# Antibody changes against a Gracilibacteria transcriptional repressor

The target is a transcriptional repressor, or possibly one domain of it, from unclassified Candidatus Gracilibacteria.

Target sequence: MNIEKILKDHKKRITNERIEIFDFISKKHIFDANDIINNFKNIGRASVFRTINLFLEIGIIRKIKSTKNGDSYEIVDKKHSHEHMECEYCGKVLSFGSEDIYKNLEKEAKKLGFKIEDKSINISGKCKKCNKK

Starting antibody Fv, numbered sequentially along each chain: VH: QVQLVQSGAEVKKPGSSVKVSCKASGYTDTRPMMHWVRQAPGQGLEWMGVILPNSGLTDYNQRFKGRVTITADESTSTAYMELSSLRSEDTAVYYCAREDSRTDAFDYWGQGTLVTVSS VL: DIVMTQTPLSLSVTPGQPASISCRSSRSVVDSSGDTYLHWYLQKPGQSPQLLIYKVSNRHIGVPDRFSGSGSGTDFTLKISRVEAEDVGVYYCSQHLEMPLTFGQGTKLEIK

All structures and binding outcomes here are predictions from modelling, not measurements.

## Heavy T58I

Heavy Thr58, in CDR-H2, only grazes target Phe49. How does T58I alter the way the binder recognises the target?

Prediction: Recognition worsens. Isoleucine still only grazes Phe49. Heavy Leu57 gains contact with target Ile52, but heavy Leu52 loses it, heavy Met33 leaves target Asn53, and heavy Ser55 loses its backbone hydrogen bond to target Lys63. The change seems to unsettle its neighbours.

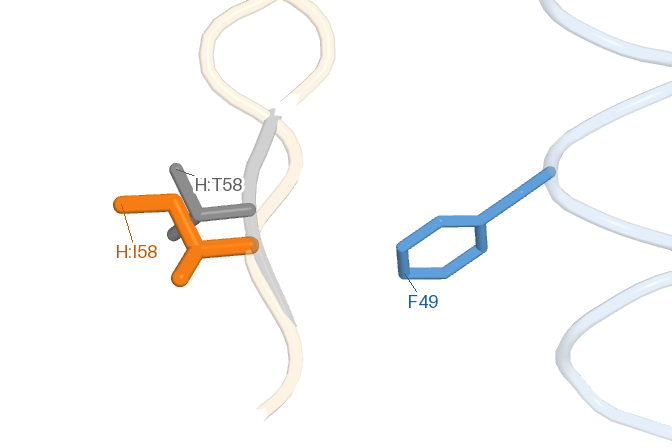
Heavy T58I beside target Phe49, with the old side chain gray, the new one orange and target residues blue. Dashes in these pictures mark polar contacts in a single prediction; the text counts only contacts that most of the models share.

## Heavy S55R

Heavy Ser55, in CDR-H2, packs against and hydrogen-bonds to target Tyr73, while its backbone bonds to target Lys63. Relative to the parent sequence, would S55R be expected to raise or lower binding?

Prediction: Lower it sharply, most likely. The candidate has no reliable pose. Arginine may be too large here, and it brings positive charge near Lys63.

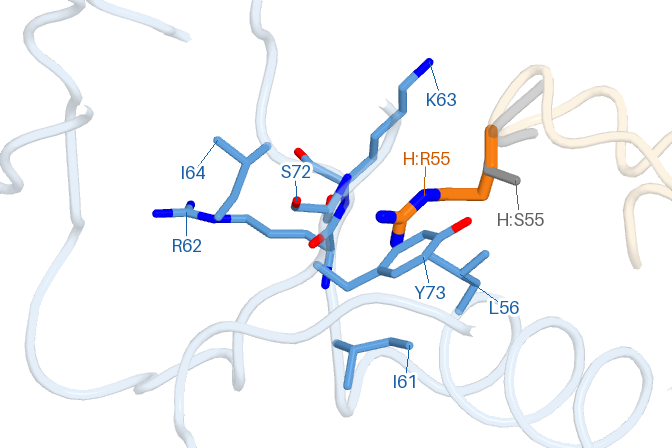
Heavy S55R laid onto the parent's pose, with target residues including Lys63 and Tyr73.

## Heavy D59A

Heavy Asp59, in CDR-H2, forms a salt bridge with target Arg45 and rests against target Phe49. Briefly: D59A and binding?

Prediction: Impairs it greatly. No dependable complex emerges. Alanine cannot pair with Arg45, which suggests that the salt bridge is an anchor.

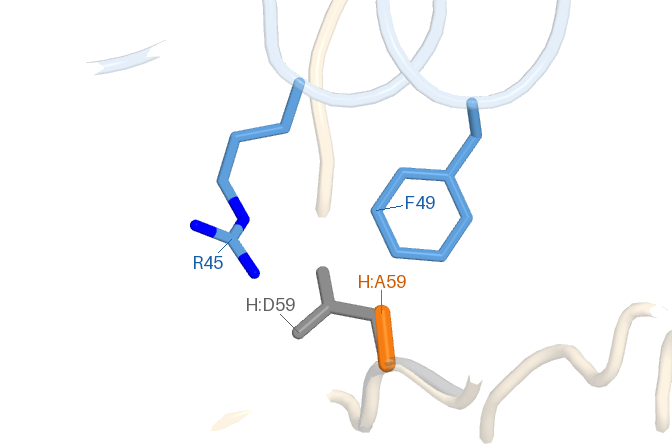
Heavy D59A laid onto the parent's pose, with target Arg45 and Phe49.

## Light S33R

Light Ser33, in CDR-L1, touches target Thr15 and hydrogen-bonds to the backbone of target Glu17. Would the binder bind better or worse after S33R?

Prediction: Far worse, apparently. The model finds no convincing placement. Although arginine could in principle pair with Glu17, a site this near the target's backbone probably needs a small side chain.

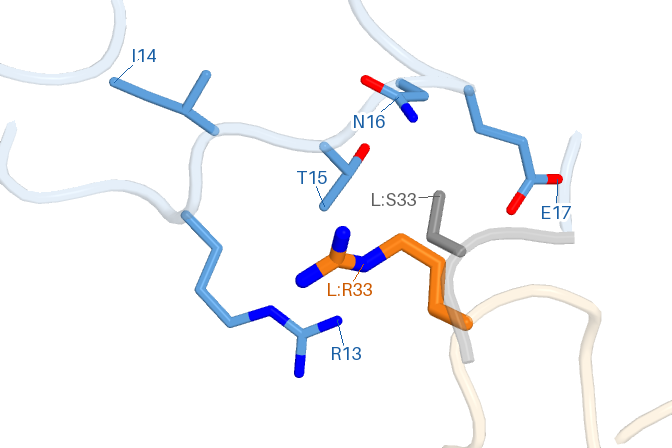
Light S33R beside target residues Arg13 through Glu17.

## Light L97I

Light Leu97, in CDR-L3, brushes target Ala46 and Ser47. How does L97I alter recognition of the target?

Prediction: Recognition is essentially unchanged. Isoleucine brushes the same residues, and such marginal contact probably cannot distinguish the two isomers. The parent sequence keeps leucine.

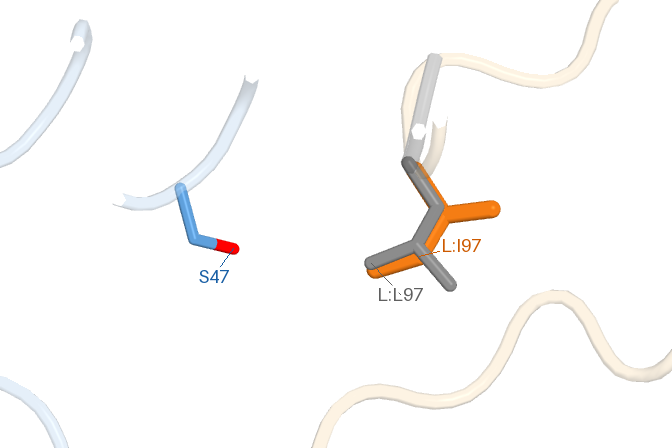
Light L97I beside target Ser47.

## Heavy L57T

Heavy Leu57, in CDR-H2, packs against target Ala33 and Phe49. Should L57T raise or lower binding relative to the parent sequence?

Prediction: Lower it greatly, most likely. The candidate lacks a trustworthy pose. Threonine is shorter and more polar, so it probably covers this hydrophobic patch poorly.

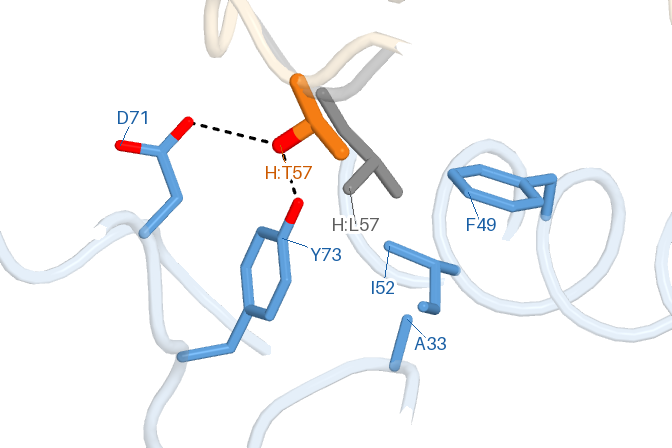
Heavy L57T with target Ala33, Phe49, Ile52, Asp71 and Tyr73.

## Heavy M33L

Heavy Met33, in CDR-H1, lies against Phe49, Arg50 and Asn53 on a target helix. Briefly: M33L and binding?

Prediction: Impairs it severely. No clear binding arrangement is found. Leucine is also hydrophobic, but its branched shape may not reach where the slender, flexible methionine does.

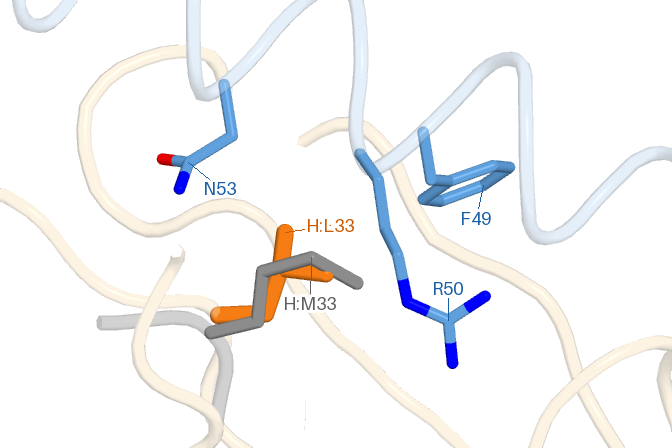
Heavy M33L with target Phe49, Arg50 and Asn53.

## Heavy M33A

The parent sequence still has heavy Met33 against target Phe49, Arg50 and Asn53. Would it bind better or worse after M33A?

Prediction: Much worse, apparently. Again the pose is unreliable. Alanine would relieve any crowding but probably leaves a gap. Together with leucine, it suggests that both reach and shape matter.

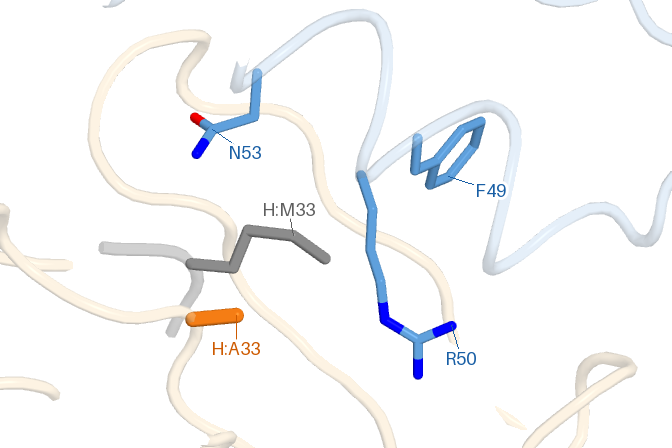
Heavy M33A with target Phe49, Arg50 and Asn53.

## Light H60D

Light His60, in CDR-L2, makes no lasting contact with the target. How does H60D alter recognition?

Prediction: Recognition improves. Aspartate makes no lasting contact either, so contacts do not explain the gain. Added negative charge might suit this lysine- and arginine-rich target, but that is conjecture. This candidate becomes the parent sequence.

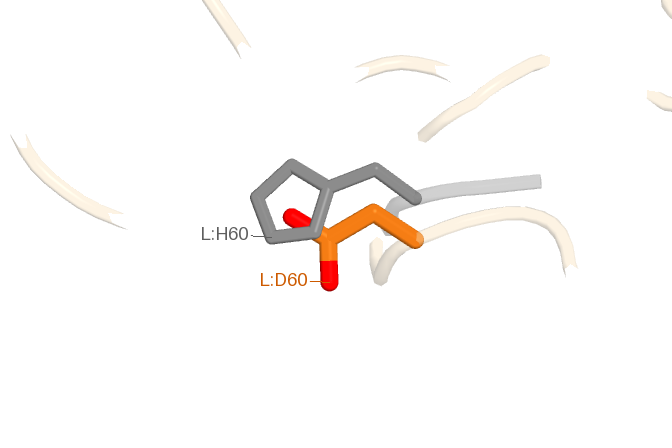
Light H60D, with no target residue close enough to be drawn.

## Heavy S55N

Heavy Ser55 retains its contacts with target Lys63 and Tyr73. Relative to the new parent sequence, would S55N be expected to raise or lower binding?

Prediction: Lower it, most likely. Asparagine keeps both hydrogen bonds and adds packing against target Leu56, but heavy Leu52 loses target Ile52. As with arginine, though less drastically, extra size seems to disturb the loop's fit.

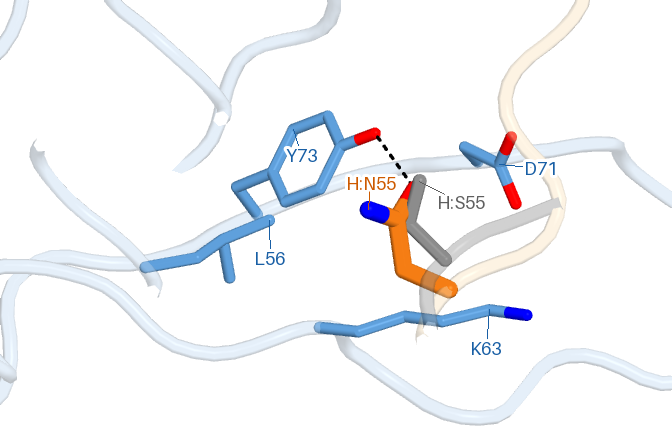
Heavy S55N with target Leu56, Lys63, Asp71 and Tyr73.

## Light S33I

In the current parent sequence, light Ser33 hydrogen-bonds to the backbone of target Asn16 and Glu17. Briefly: S33I and binding?

Prediction: Impairs it greatly. The complex cannot be modelled with confidence. Isoleucine, like arginine, adds bulk and lacks the hydroxyl, so a small hydrogen-bonding side chain appears to be needed.

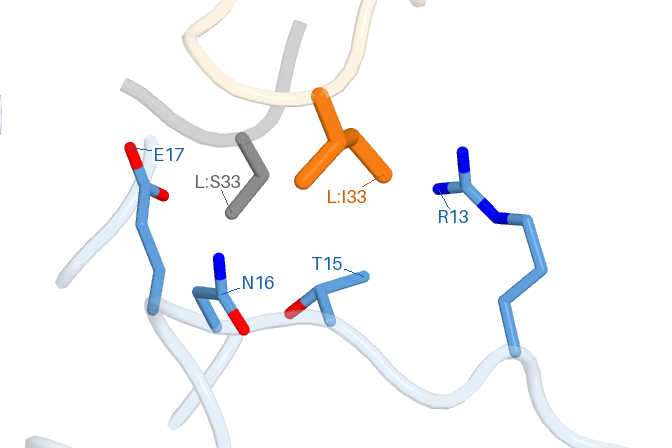
Light S33I with target Arg13, Thr15, Asn16 and Glu17.

## Light D31F

Light Asp31, in CDR-L1, touches target Glu17, placing two negative charges close together. Would the binder bind better or worse after D31F?

Prediction: Far worse, apparently. No credible pose remains. Phenylalanine removes the repulsion, but its ring may crowd this polar site, or aspartate may help shape the loop.

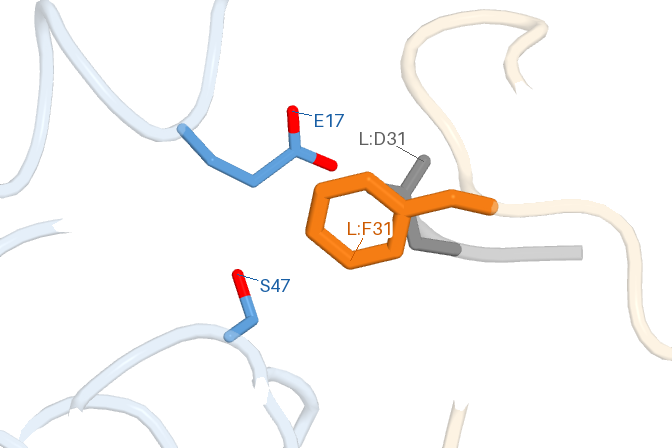
Light D31F with target Glu17 and Ser47.

## Heavy L52F

Heavy Leu52, in CDR-H2, packs against target Phe49, Ile52 and Asn53. How does L52F alter recognition?

Prediction: Recognition worsens. The ring keeps Phe49 and Asn53 but trades Ile52 for target Arg50. Heavy Asn54 gains packing and hydrogen bonds with Asn53, while heavy Arg31 loses its backbone bond to that residue. Heavy Met33 loses both Phe49 and Arg50, suggesting that the ring displaces a better-fitting neighbour.

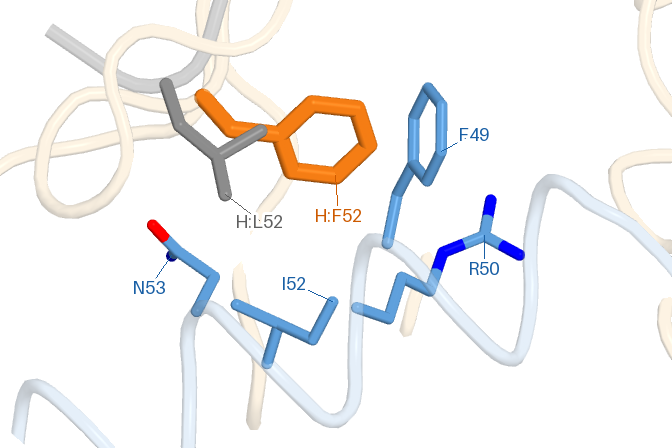
Heavy L52F with target Phe49, Arg50, Ile52 and Asn53.

## Light Y37E

Light Tyr37, in CDR-L1, rests against target Arg50. Relative to the parent sequence, would Y37E be expected to raise or lower binding?

Prediction: Raise it, most likely. Glutamate forms a salt bridge with Arg50, joining heavy Glu99 and Asp104, and this charge pairing probably drives the gain. Light Leu97 now packs against target Gly44 and makes a backbone hydrogen bond with target Ala46, while heavy Leu57 reaches target Ile52.

Some contacts disappear: heavy Val50 with target Phe49, heavy Ser101 with target Lys12, and the packing of light Asp31 against target Glu17. This candidate, which also carries light H60D, becomes the parent sequence.

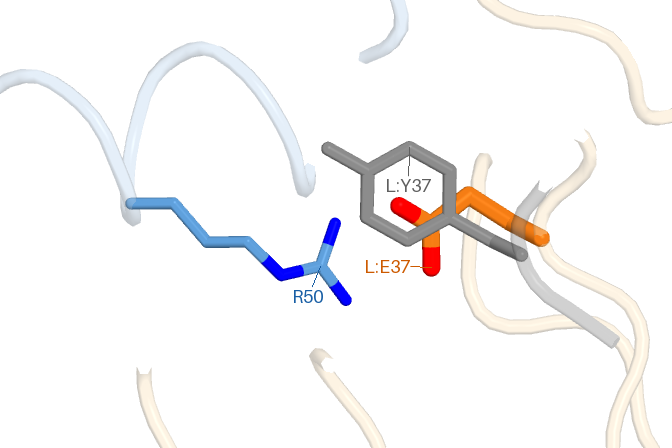
Light Y37E beside target Arg50.

## Heavy M33G

Heavy Met33 still spans target Phe49, Arg50 and Asn53 in the updated parent sequence. Briefly: M33G and binding?

Prediction: Impairs it severely. The candidate has no dependable pose. Glycine removes the side chain altogether, reinforcing the inference from leucine and alanine that methionine's reach and shape are needed.

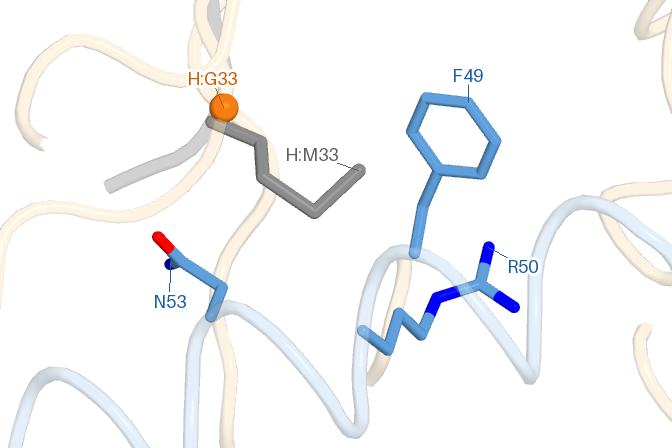
Heavy M33G laid onto the parent's pose, with target Phe49, Arg50 and Asn53.

## What the target wants from a binder

The best design carries light H60D and light Y37E. It has a confidently modelled interface and is predicted to bind far better than the start.

Final sequence: VH: QVQLVQSGAEVKKPGSSVKVSCKASGYTDTRPMMHWVRQAPGQGLEWMGVILPNSGLTDYNQRFKGRVTITADESTSTAYMELSSLRSEDTAVYYCAREDSRTDAFDYWGQGTLVTVSS VL: DIVMTQTPLSLSVTPGQPASISCRSSRSVVDSSGDTELHWYLQKPGQSPQLLIYKVSNRDIGVPDRFSGSGSGTDFTLKISRVEAEDVGVYYCSQHLEMPLTFGQGTKLEIK

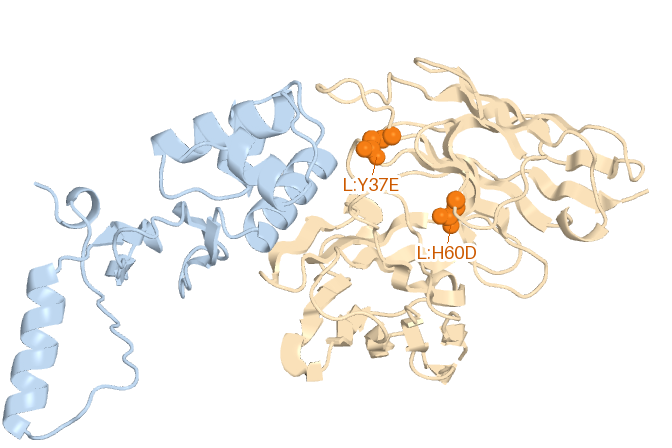
The final complex, with the target pale blue, the binder pale orange and side chains that differ from the start as orange spheres.

The predictions favor acidic partners for the target's arginines: heavy Asp59 for Arg45, and light Glu37 with heavy Glu99 and Asp104 for Arg50. Light Asp35 also pairs with target Arg13, though no candidate tests it. Aspartate is preferred to histidine at light position 60, for reasons the contacts leave open.

Around target Phe49, Ile52 and Asn53, they favor closely fitted hydrophobic side chains: methionine at heavy 33 and leucine at heavy 52 and 57. At the edges they favor small hydrogen-bonding serines, at heavy 55 by target Tyr73 and at light 33 by the backbone of target Glu17.

They argue against enlarging those serines, shortening or branching heavy Met33, making heavy Leu57 smaller and polar, or removing the charge of heavy Asp59. Phenylalanine is disfavored at heavy 52 and light 31, as is isoleucine at heavy 58. Removing a repulsion or adding a contact is unlikely to help if it spoils the surrounding fit.